Researcher: The target is an anti-sigma-factor antagonist from Desulfonatronospira: MNNSMQQNDIQILKLTGDCSVQNATEVLQLFSQALETAQSLALDLSEVEKSDISLMQIICAAHQSFAAREKCIRLSGLPSEPVMETWKSGGFGQVCLFGREECLFKEVGVNG

The starting nanobody, numbered sequentially along its chain, is: EVQLVESGGGLVQAGGSLRLSCVASGIDSNLDFMAWYRQPPGNERDWVATILKDDTNYADSVKGRFTVSRDNAKNTLYLQMNSLEPEDTATYYCWDLLNGIWGQGTLVTVSS

In silico complex, binder last:
Amino acid sequence: MNNSMQQNDIQILKLTGDCSVQNATEVLQLFSQALETAQSLALDLSEVEKSDISLMQIICAAHQSFAAREKCIRLSGLPSEPVMETWKSGGFGQVCLFGREECLFKEVGVNG
Amino acid sequence: EVQLVESGGGLVQAGGSLRLSCVASGIDSNLDFMAWYRQPPGNERDWVATILKDDTNYADSVKGRFTVSRDNAKNTLYLQMNSLEPEDTATYYCWDLLNGIWGQGTLVTVSS
């Protein structure tokens, strides 16, 4: 807890429940709000119950938006199984996230 | 603010082709992170295609038949749809992932 000014700026965003395209507007609003207020964002996906490719697209866009403003976003731990399945089956994990060399799942050490 | 307007939908026979356009406007418009979704009658929105900078991805159901592209000079995203099937009948939406904005949609009806 000491010697880090960024610890005071770290914001946690925890997503729960249904994070599919049906709720994409609400999920995007949470990221937009976090982008306005946080210098560092810890993203907790451990309790997401439903996921589809829209969530990966939102996370990819959020990652780019934070990077463009010299802000940090990273996963706080392992995502839930629905998120892991979406990430692996959608093809986004290797193309979108690695295409920028800043992969959120890679940075957390997610090995599948 | 960013606004998206889709066009090019209509009635087409199975096996036919259509090209959809999504014109982006507004000072912050950027075609680097865009997606096409579709909503079949009575169903949820389904992912169709994504363009993320130089990478494109497609849902398995449309691979080889649909192509996403963009013309930055016209600030326009395209979806070329070939070999259309009745199951492609839907309202098609473009989505600006960075700005979190959906277009209003364009209806495509594929008759058998």

How does it sit?

Modeller: All structures and outcomes here are computed, with no experimental confirmation. The nanobody lies against a mostly helical patch. Its CDR3 residue Trp95 covers target Ala24, Leu28, Ser54 and Ile58, while framework Tyr37 and Trp102 meet target Val21, and Trp47 meets target Ile53. Binder Tyr37 and Thr50 hydrogen-bond to target Gln57, and Glu44 to target Gln22.

Researcher: What does the first round, Asn30→Ser/Phe33→Tyr/Lys53→Arg, do?

Modeller: Predicted binding is improved, making this the reference, the design that replacements build on and are compared with. Binder position 33 in CDR1 rests against target Gln64 before and after, while positions 30 and 53 make no lasting contact. The contacts don't explain the gain.

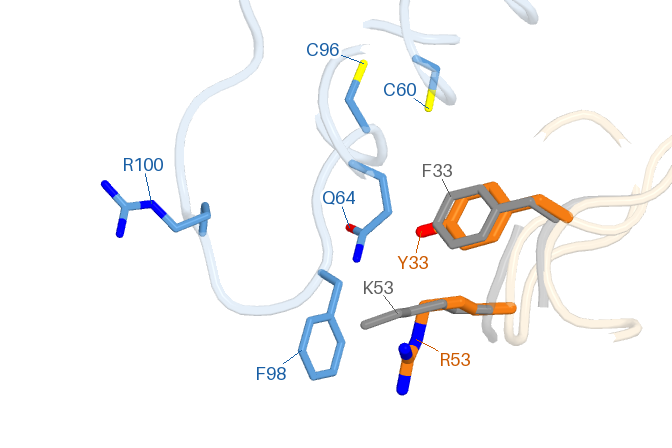
Phe33→Tyr/Lys53→Arg near target Cys60, Gln64 and Arg100, with old side chains gray, new ones orange and target residues blue. Each close-up shows one of several predicted models, with close polar atoms joined by dashes; the text goes by what most predictions agree on, which may be fewer bonds.

Researcher: And Leu97→Ile, in CDR3?

Modeller: It is predicted to bind more tightly and becomes the reference. Isoleucine keeps the contact with target Gln57 and adds Ala61, so branching nearer the backbone may suit this helix face.

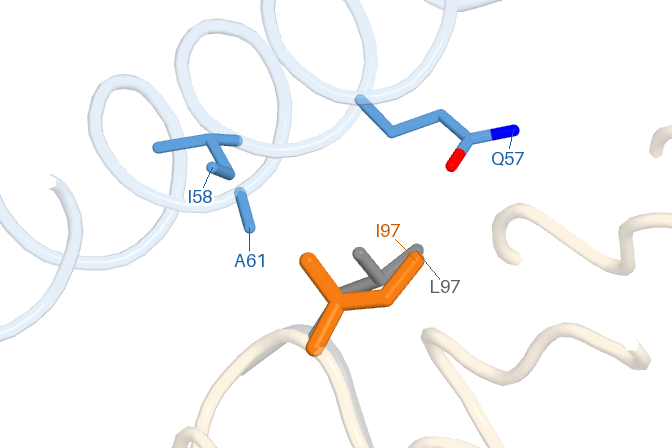
Leu97→Ile beside target Gln57, Ile58 and Ala61.

Researcher: What about Ile97→Asp?

Modeller: Predicted affinity is much lower, and no reliable binding arrangement emerges. A carboxylate is probably costly to bury where isoleucine lay against target Gln57 and Ala61.

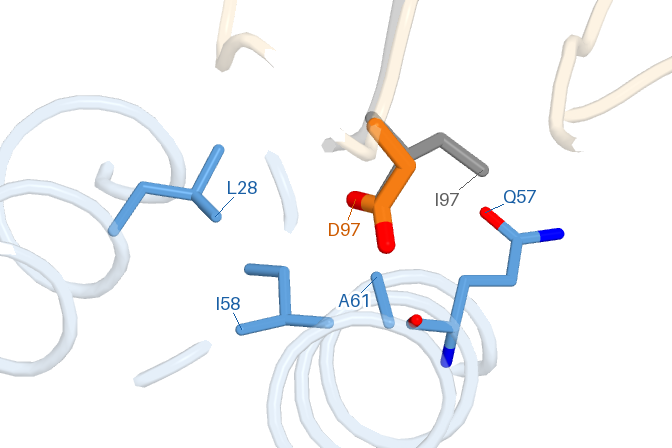
Ile97→Asp overlaid on the earlier pose, near target Gln57 and Ala61.

Researcher: Gly100→Leu, further along CDR3?

Modeller: It is predicted to weaken binding greatly. Glycine only grazes target Leu28, and with leucine the placement becomes uncertain. The loop may need glycine's small size or backbone freedom.

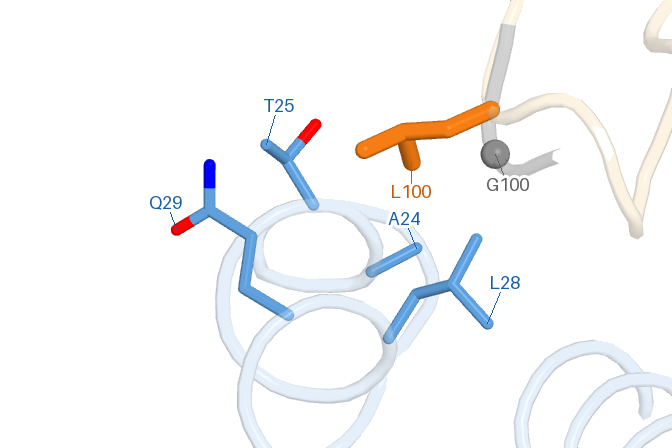
Gly100→Leu near target Thr25, Leu28 and Gln29.

Researcher: How does Tyr33→Leu/Leu52→Trp fare?

Modeller: Predicted binding is reduced. In the reference, binder Tyr33 touches target Cys60, Ala61 and Gln64, hydrogen-bonding to the last; leucine keeps only Ala61. In CDR2, position 52 trades a faint touch on target Cys60 for contact with Gln64. This round alone can't separate their effects.

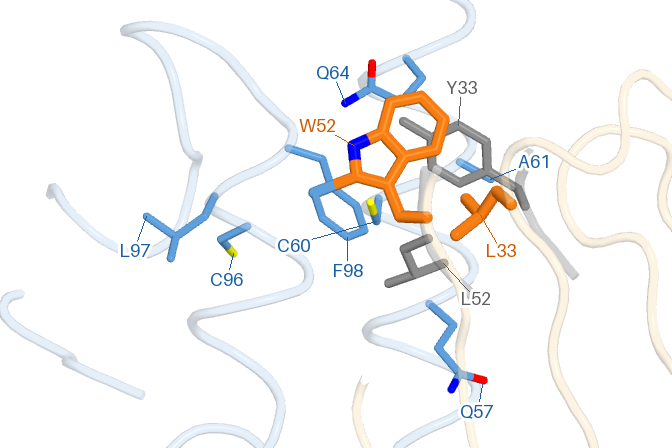
Tyr33→Leu/Leu52→Trp around target Cys60, Ala61 and Gln64.

Researcher: And Ala35→Thr, in CDR1?

Modeller: It is predicted to bind far more weakly, with no dependable pose. Alanine just reaches target Gln57, so a branched side chain might crowd that glutamine and its hydrogen bonds.

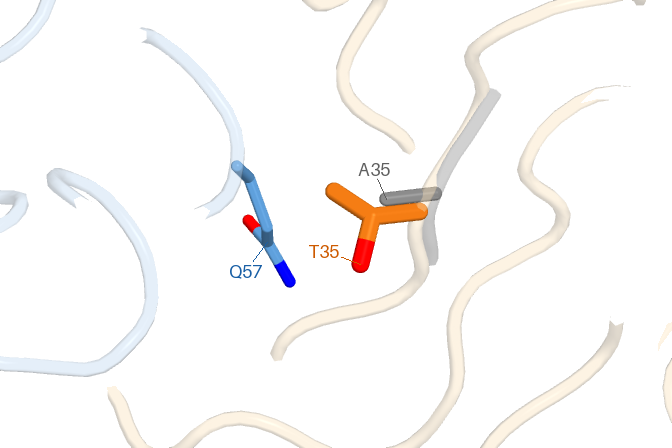
Ala35→Thr beside target Gln57.

Researcher: What comes of Leu52→Val/Arg53→Gln/Leu98→Phe?

Modeller: Predicted affinity is much lower. Binder position 98 shifts from target Ala61 to Ser65, and binder Ile97 also loses Ala61. Position 53 gives up the reference's hydrogen bond to target Gln64, though it sheds a positive charge near target Arg100; position 52 stays marginal. Uncovering Ala61 may contribute, but no replacement is isolated.

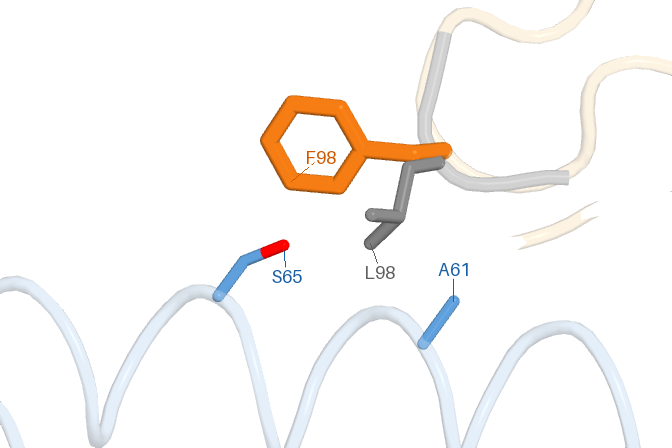
Leu98→Phe with target Ala61 and Ser65.

Researcher: What does Tyr33→Leu do alone?

Modeller: Predicted binding is sharply reduced. Leucine still meets target Cys60 and Ala61 but loses Gln64 and its hydrogen bond. The drop was milder alongside binder Trp52, which perhaps compensated by reaching Gln64.

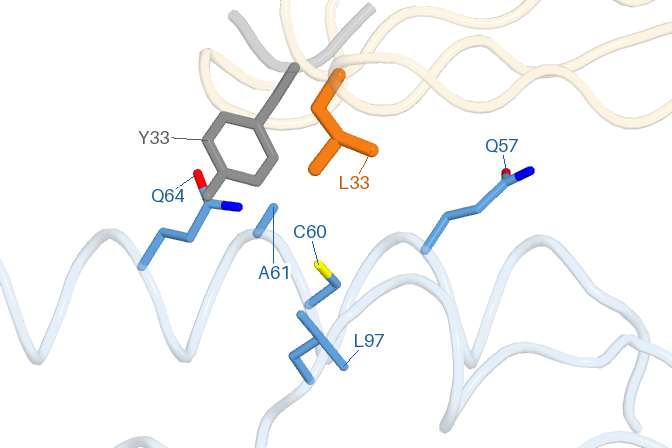
Tyr33→Leu facing target Cys60, Ala61 and Gln64.

Researcher: And Tyr33→Asp?

Modeller: Predicted binding is essentially unchanged, and the reference stays. Aspartate retains only target Ala61, while binder Ile97 exchanges target Ala61 for Ile58. Aspartate loses target Gln64 too, so that loss alone can't explain leucine's result.

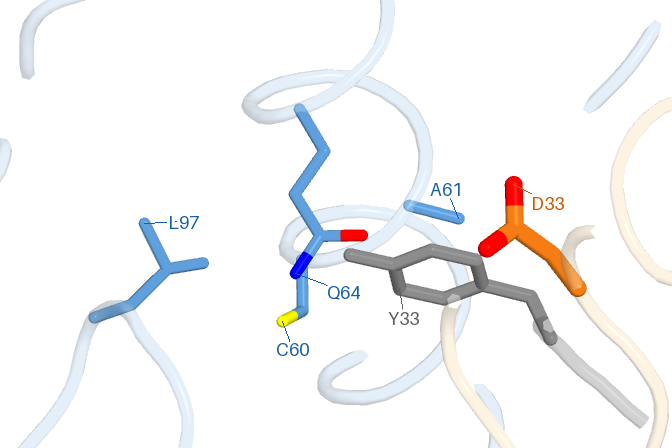
Tyr33→Asp near target Cys60, Ala61 and Gln64.

Researcher: How about Arg53→Phe/Asp55→Asn/Ile97→Leu?

Modeller: The combination is predicted to weaken binding greatly and has no trustworthy pose. It removes arginine's hydrogen bond to target Gln64, alters a residue skimming target Val95 and undoes the earlier gain at position 97. Their shares are unknown.

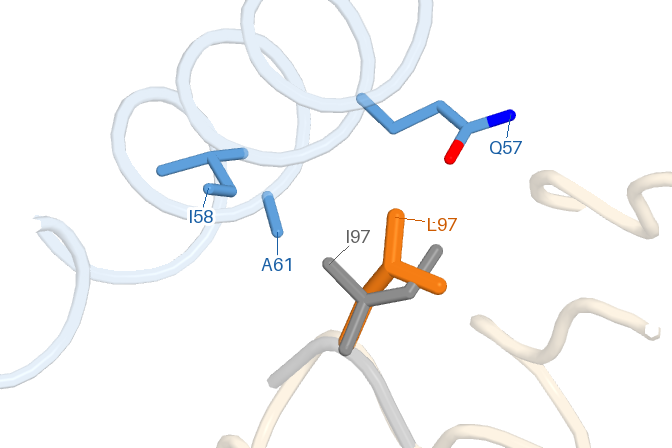
Ile97→Leu superimposed on the earlier pose, by target Gln57, Ile58 and Ala61.

Researcher: Tyr33→Ser/Leu52→Phe/Gly100→Asp?

Modeller: Predicted affinity is far lower, and the nanobody sits differently. Ser33 hydrogen-bonds to target Glu26, Phe52 lies against target Leu15, Glu26 and Leu30, and Asp100 meets target Gln29. These contacts belong to another pose and say little about the original site.

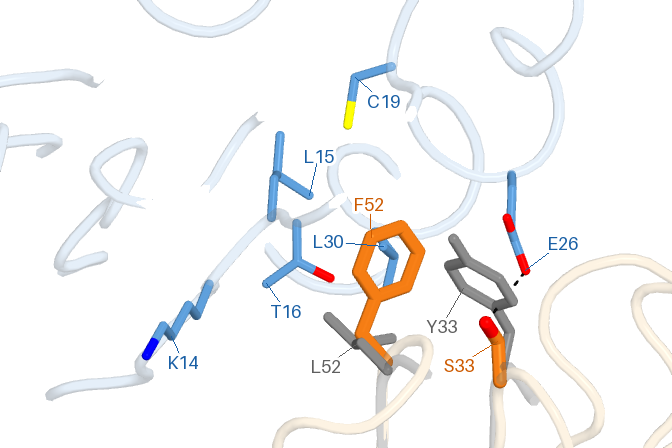
Tyr33→Ser/Leu52→Phe near target Leu15, Glu26 and Leu30, with the old binder overlaid on the new pose.

Researcher: What happens with Tyr33→Glu?

Modeller: It is predicted to bind more weakly. Like aspartate, glutamate keeps target Ala61 and loses Cys60 and Gln64. The contacts don't reveal why the two acids differ.

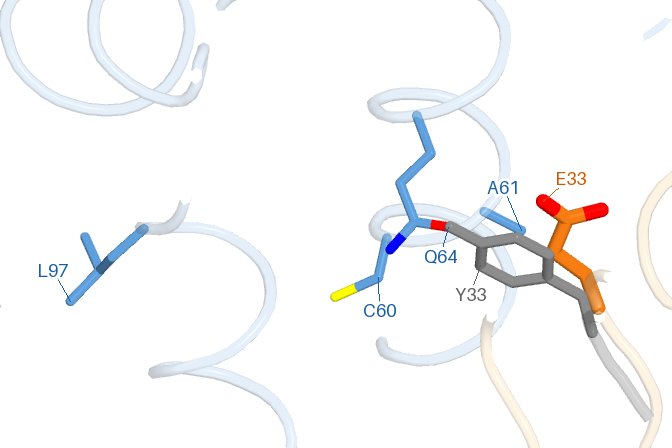
Tyr33→Glu beside target Cys60, Ala61 and Gln64.

Researcher: And Thr50→Asn/Ile97→Arg?

Modeller: Predicted binding is greatly reduced, leaving no clear placement. Both original residues engage target Gln57. Disturbing threonine's hydrogen bond, pushing a long charged side chain against the helix, or both, could be responsible.

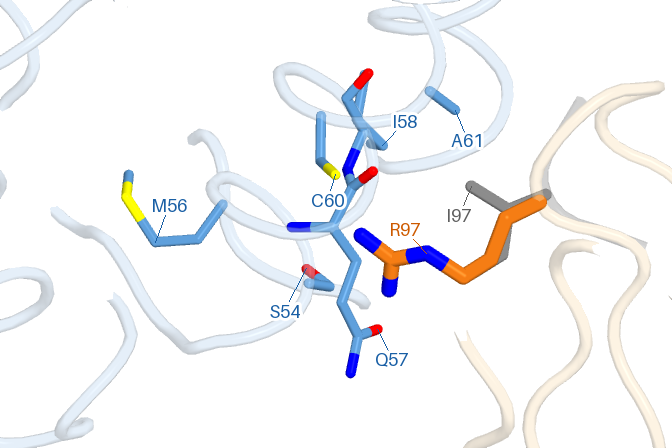
Ile97→Arg laid over the earlier pose, near target Gln57, Ile58 and Ala61.

Researcher: What about Leu52→Trp by itself?

Modeller: Predicted affinity is about the same, so leucine stays. Where leucine brushed target Cys60, tryptophan contacts target Cys60, Ala61 and Leu97. Binder Ile97 loses Ala61, however, possibly cancelling the benefit.

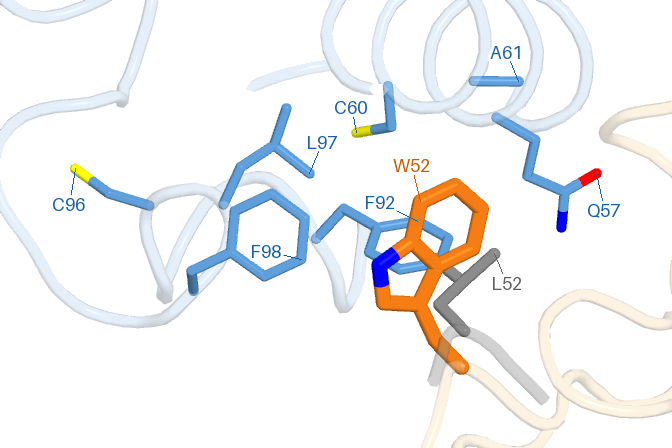
Leu52→Trp among target Cys60, Ala61 and Leu97.

Researcher: And Gly100→Phe?

Modeller: It is predicted to bind much more weakly. As with leucine here, no convincing pose remains, reinforcing the inference that bulk is unwelcome near target Leu28.

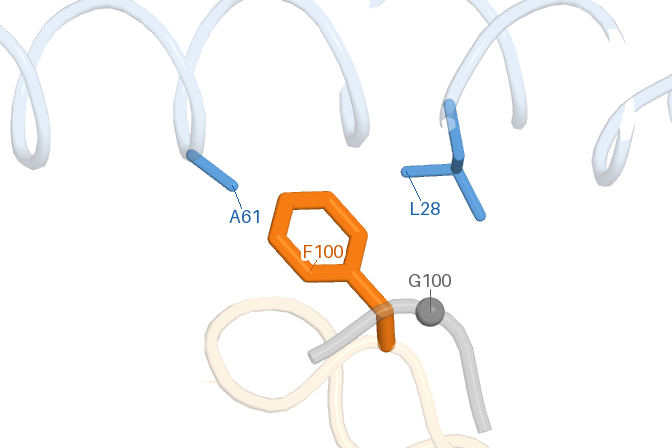
Gly100→Phe with target Leu28 and Ala61.

Researcher: How does Ile97→Val/Leu98→Asp/Gly100→Arg do?

Modeller: Predicted affinity is far lower, with the pose unresolved. The replacements shrink or charge the hydrophobic side chains covering target Ala61 and also remove the glycine. Any of these could matter.

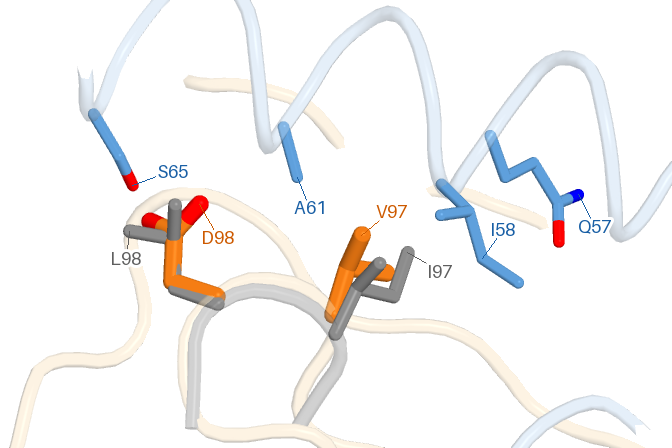
Ile97→Val/Leu98→Asp placed on the earlier pose, by target Gln57, Ala61 and Ser65.

Researcher: What of Asn57→Ile, in CDR2?

Modeller: It is predicted to weaken binding considerably. Asparagine had no stable contact, whereas isoleucine reaches target Phe92 and Val95, as do binder Thr50 and Leu52 respectively. But binder Trp95 loses target Leu28 while gaining Gln57, and Ile97 loses target Ala61. The new hydrophobic patch may draw CDR3 out of position.

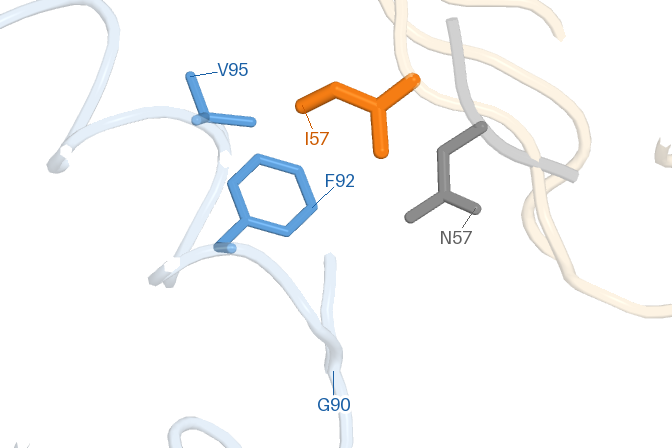
Asn57→Ile near target Gly90, Phe92 and Val95.

Researcher: And Tyr33→Phe/Leu52→Lys?

Modeller: Predicted affinity is higher, and this becomes the reference. Without its hydroxyl, the ring gives up target Gln64, keeps Cys60 and Ala61, and adds Gln57. Lysine only skims target Cys60 and Gln64. The ring may sit better along the helix, but neither replacement can be credited alone.

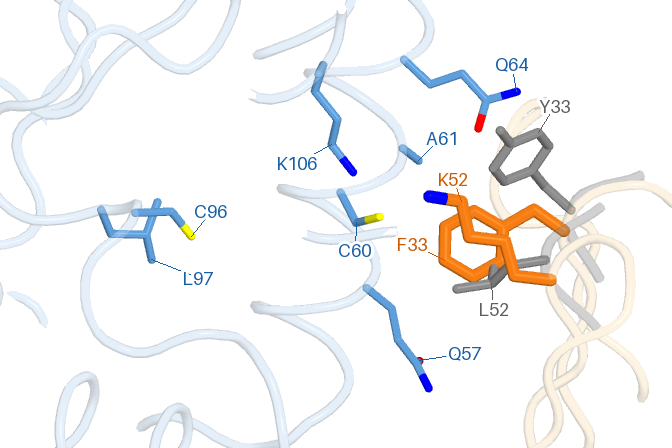
Tyr33→Phe/Leu52→Lys around target Gln57, Cys60, Ala61 and Gln64.

Researcher: What about Phe33→Tyr/Asp55→Ser/Leu98→Tyr?

Modeller: Predicted binding is heavily reduced, with no credible pose. Binder Phe33 lay along target Gln57, Cys60 and Ala61, Leu98 met target Ala61 and Gln64, and Asp55 had no persistent partner. Since Tyr33 was tolerated earlier, bulk at 98 is a plausible but unproven cause.

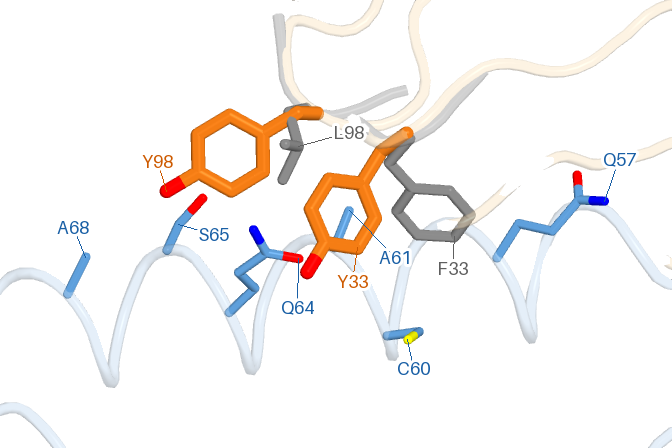
Phe33→Tyr/Leu98→Tyr overlaid on the earlier pose, near target Cys60, Ala61 and Gln64.

Researcher: Which design is best overall?

Modeller: The one carrying Asn30→Ser/Leu52→Lys/Lys53→Arg/Leu97→Ile, with position 33 back at phenylalanine: EVQLVESGGGLVQAGGSLRLSCVASGIDSSLDFMAWYRQPPGNERDWVATIKRDDTNYADSVKGRFTVSRDNAKNTLYLQMNSLEPEDTATYYCWDILNGIWGQGTLVTVSS

It is predicted to bind far more tightly than the starting design, with moderate confidence in the modelled interface.

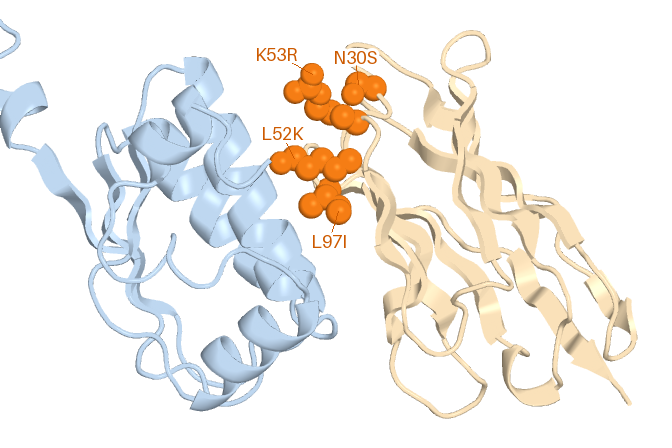
The final complex, with the target pale blue, the binder pale orange and side chains that differ from the start as orange spheres.

Researcher: So what does this target want from a binder?

Modeller: The predictions favor hydrophobic cover over the target helix from Gln57 to Gln64, supplied by binder Phe33, Ile97 and Leu98. Isoleucine at 97 is the only gain traced to a single replacement. The best designs have an aromatic ring at 33, although aspartate is tolerated.

Binder Trp95, Trp47, Trp102 and Tyr37 provide the remaining aromatic surface. Tyr37 and Thr50 hydrogen-bond to target Gln57, while Glu44 hydrogen-bonds to target Gln22 and forms a salt bridge with target Lys50. None was replaced alone, so their importance is inferred from contacts.

The predictions also favor keeping binder Ala35 and Gly100 small, while position 52 is more permissive. They argue against charge at 97, leucine or glutamate at 33, and isoleucine at 57. Aromatic or acidic residues at 98 look unfavorable too, though only in combinations. Extra contacts at the edge seem to offer little when CDR3 loosens its hold in return.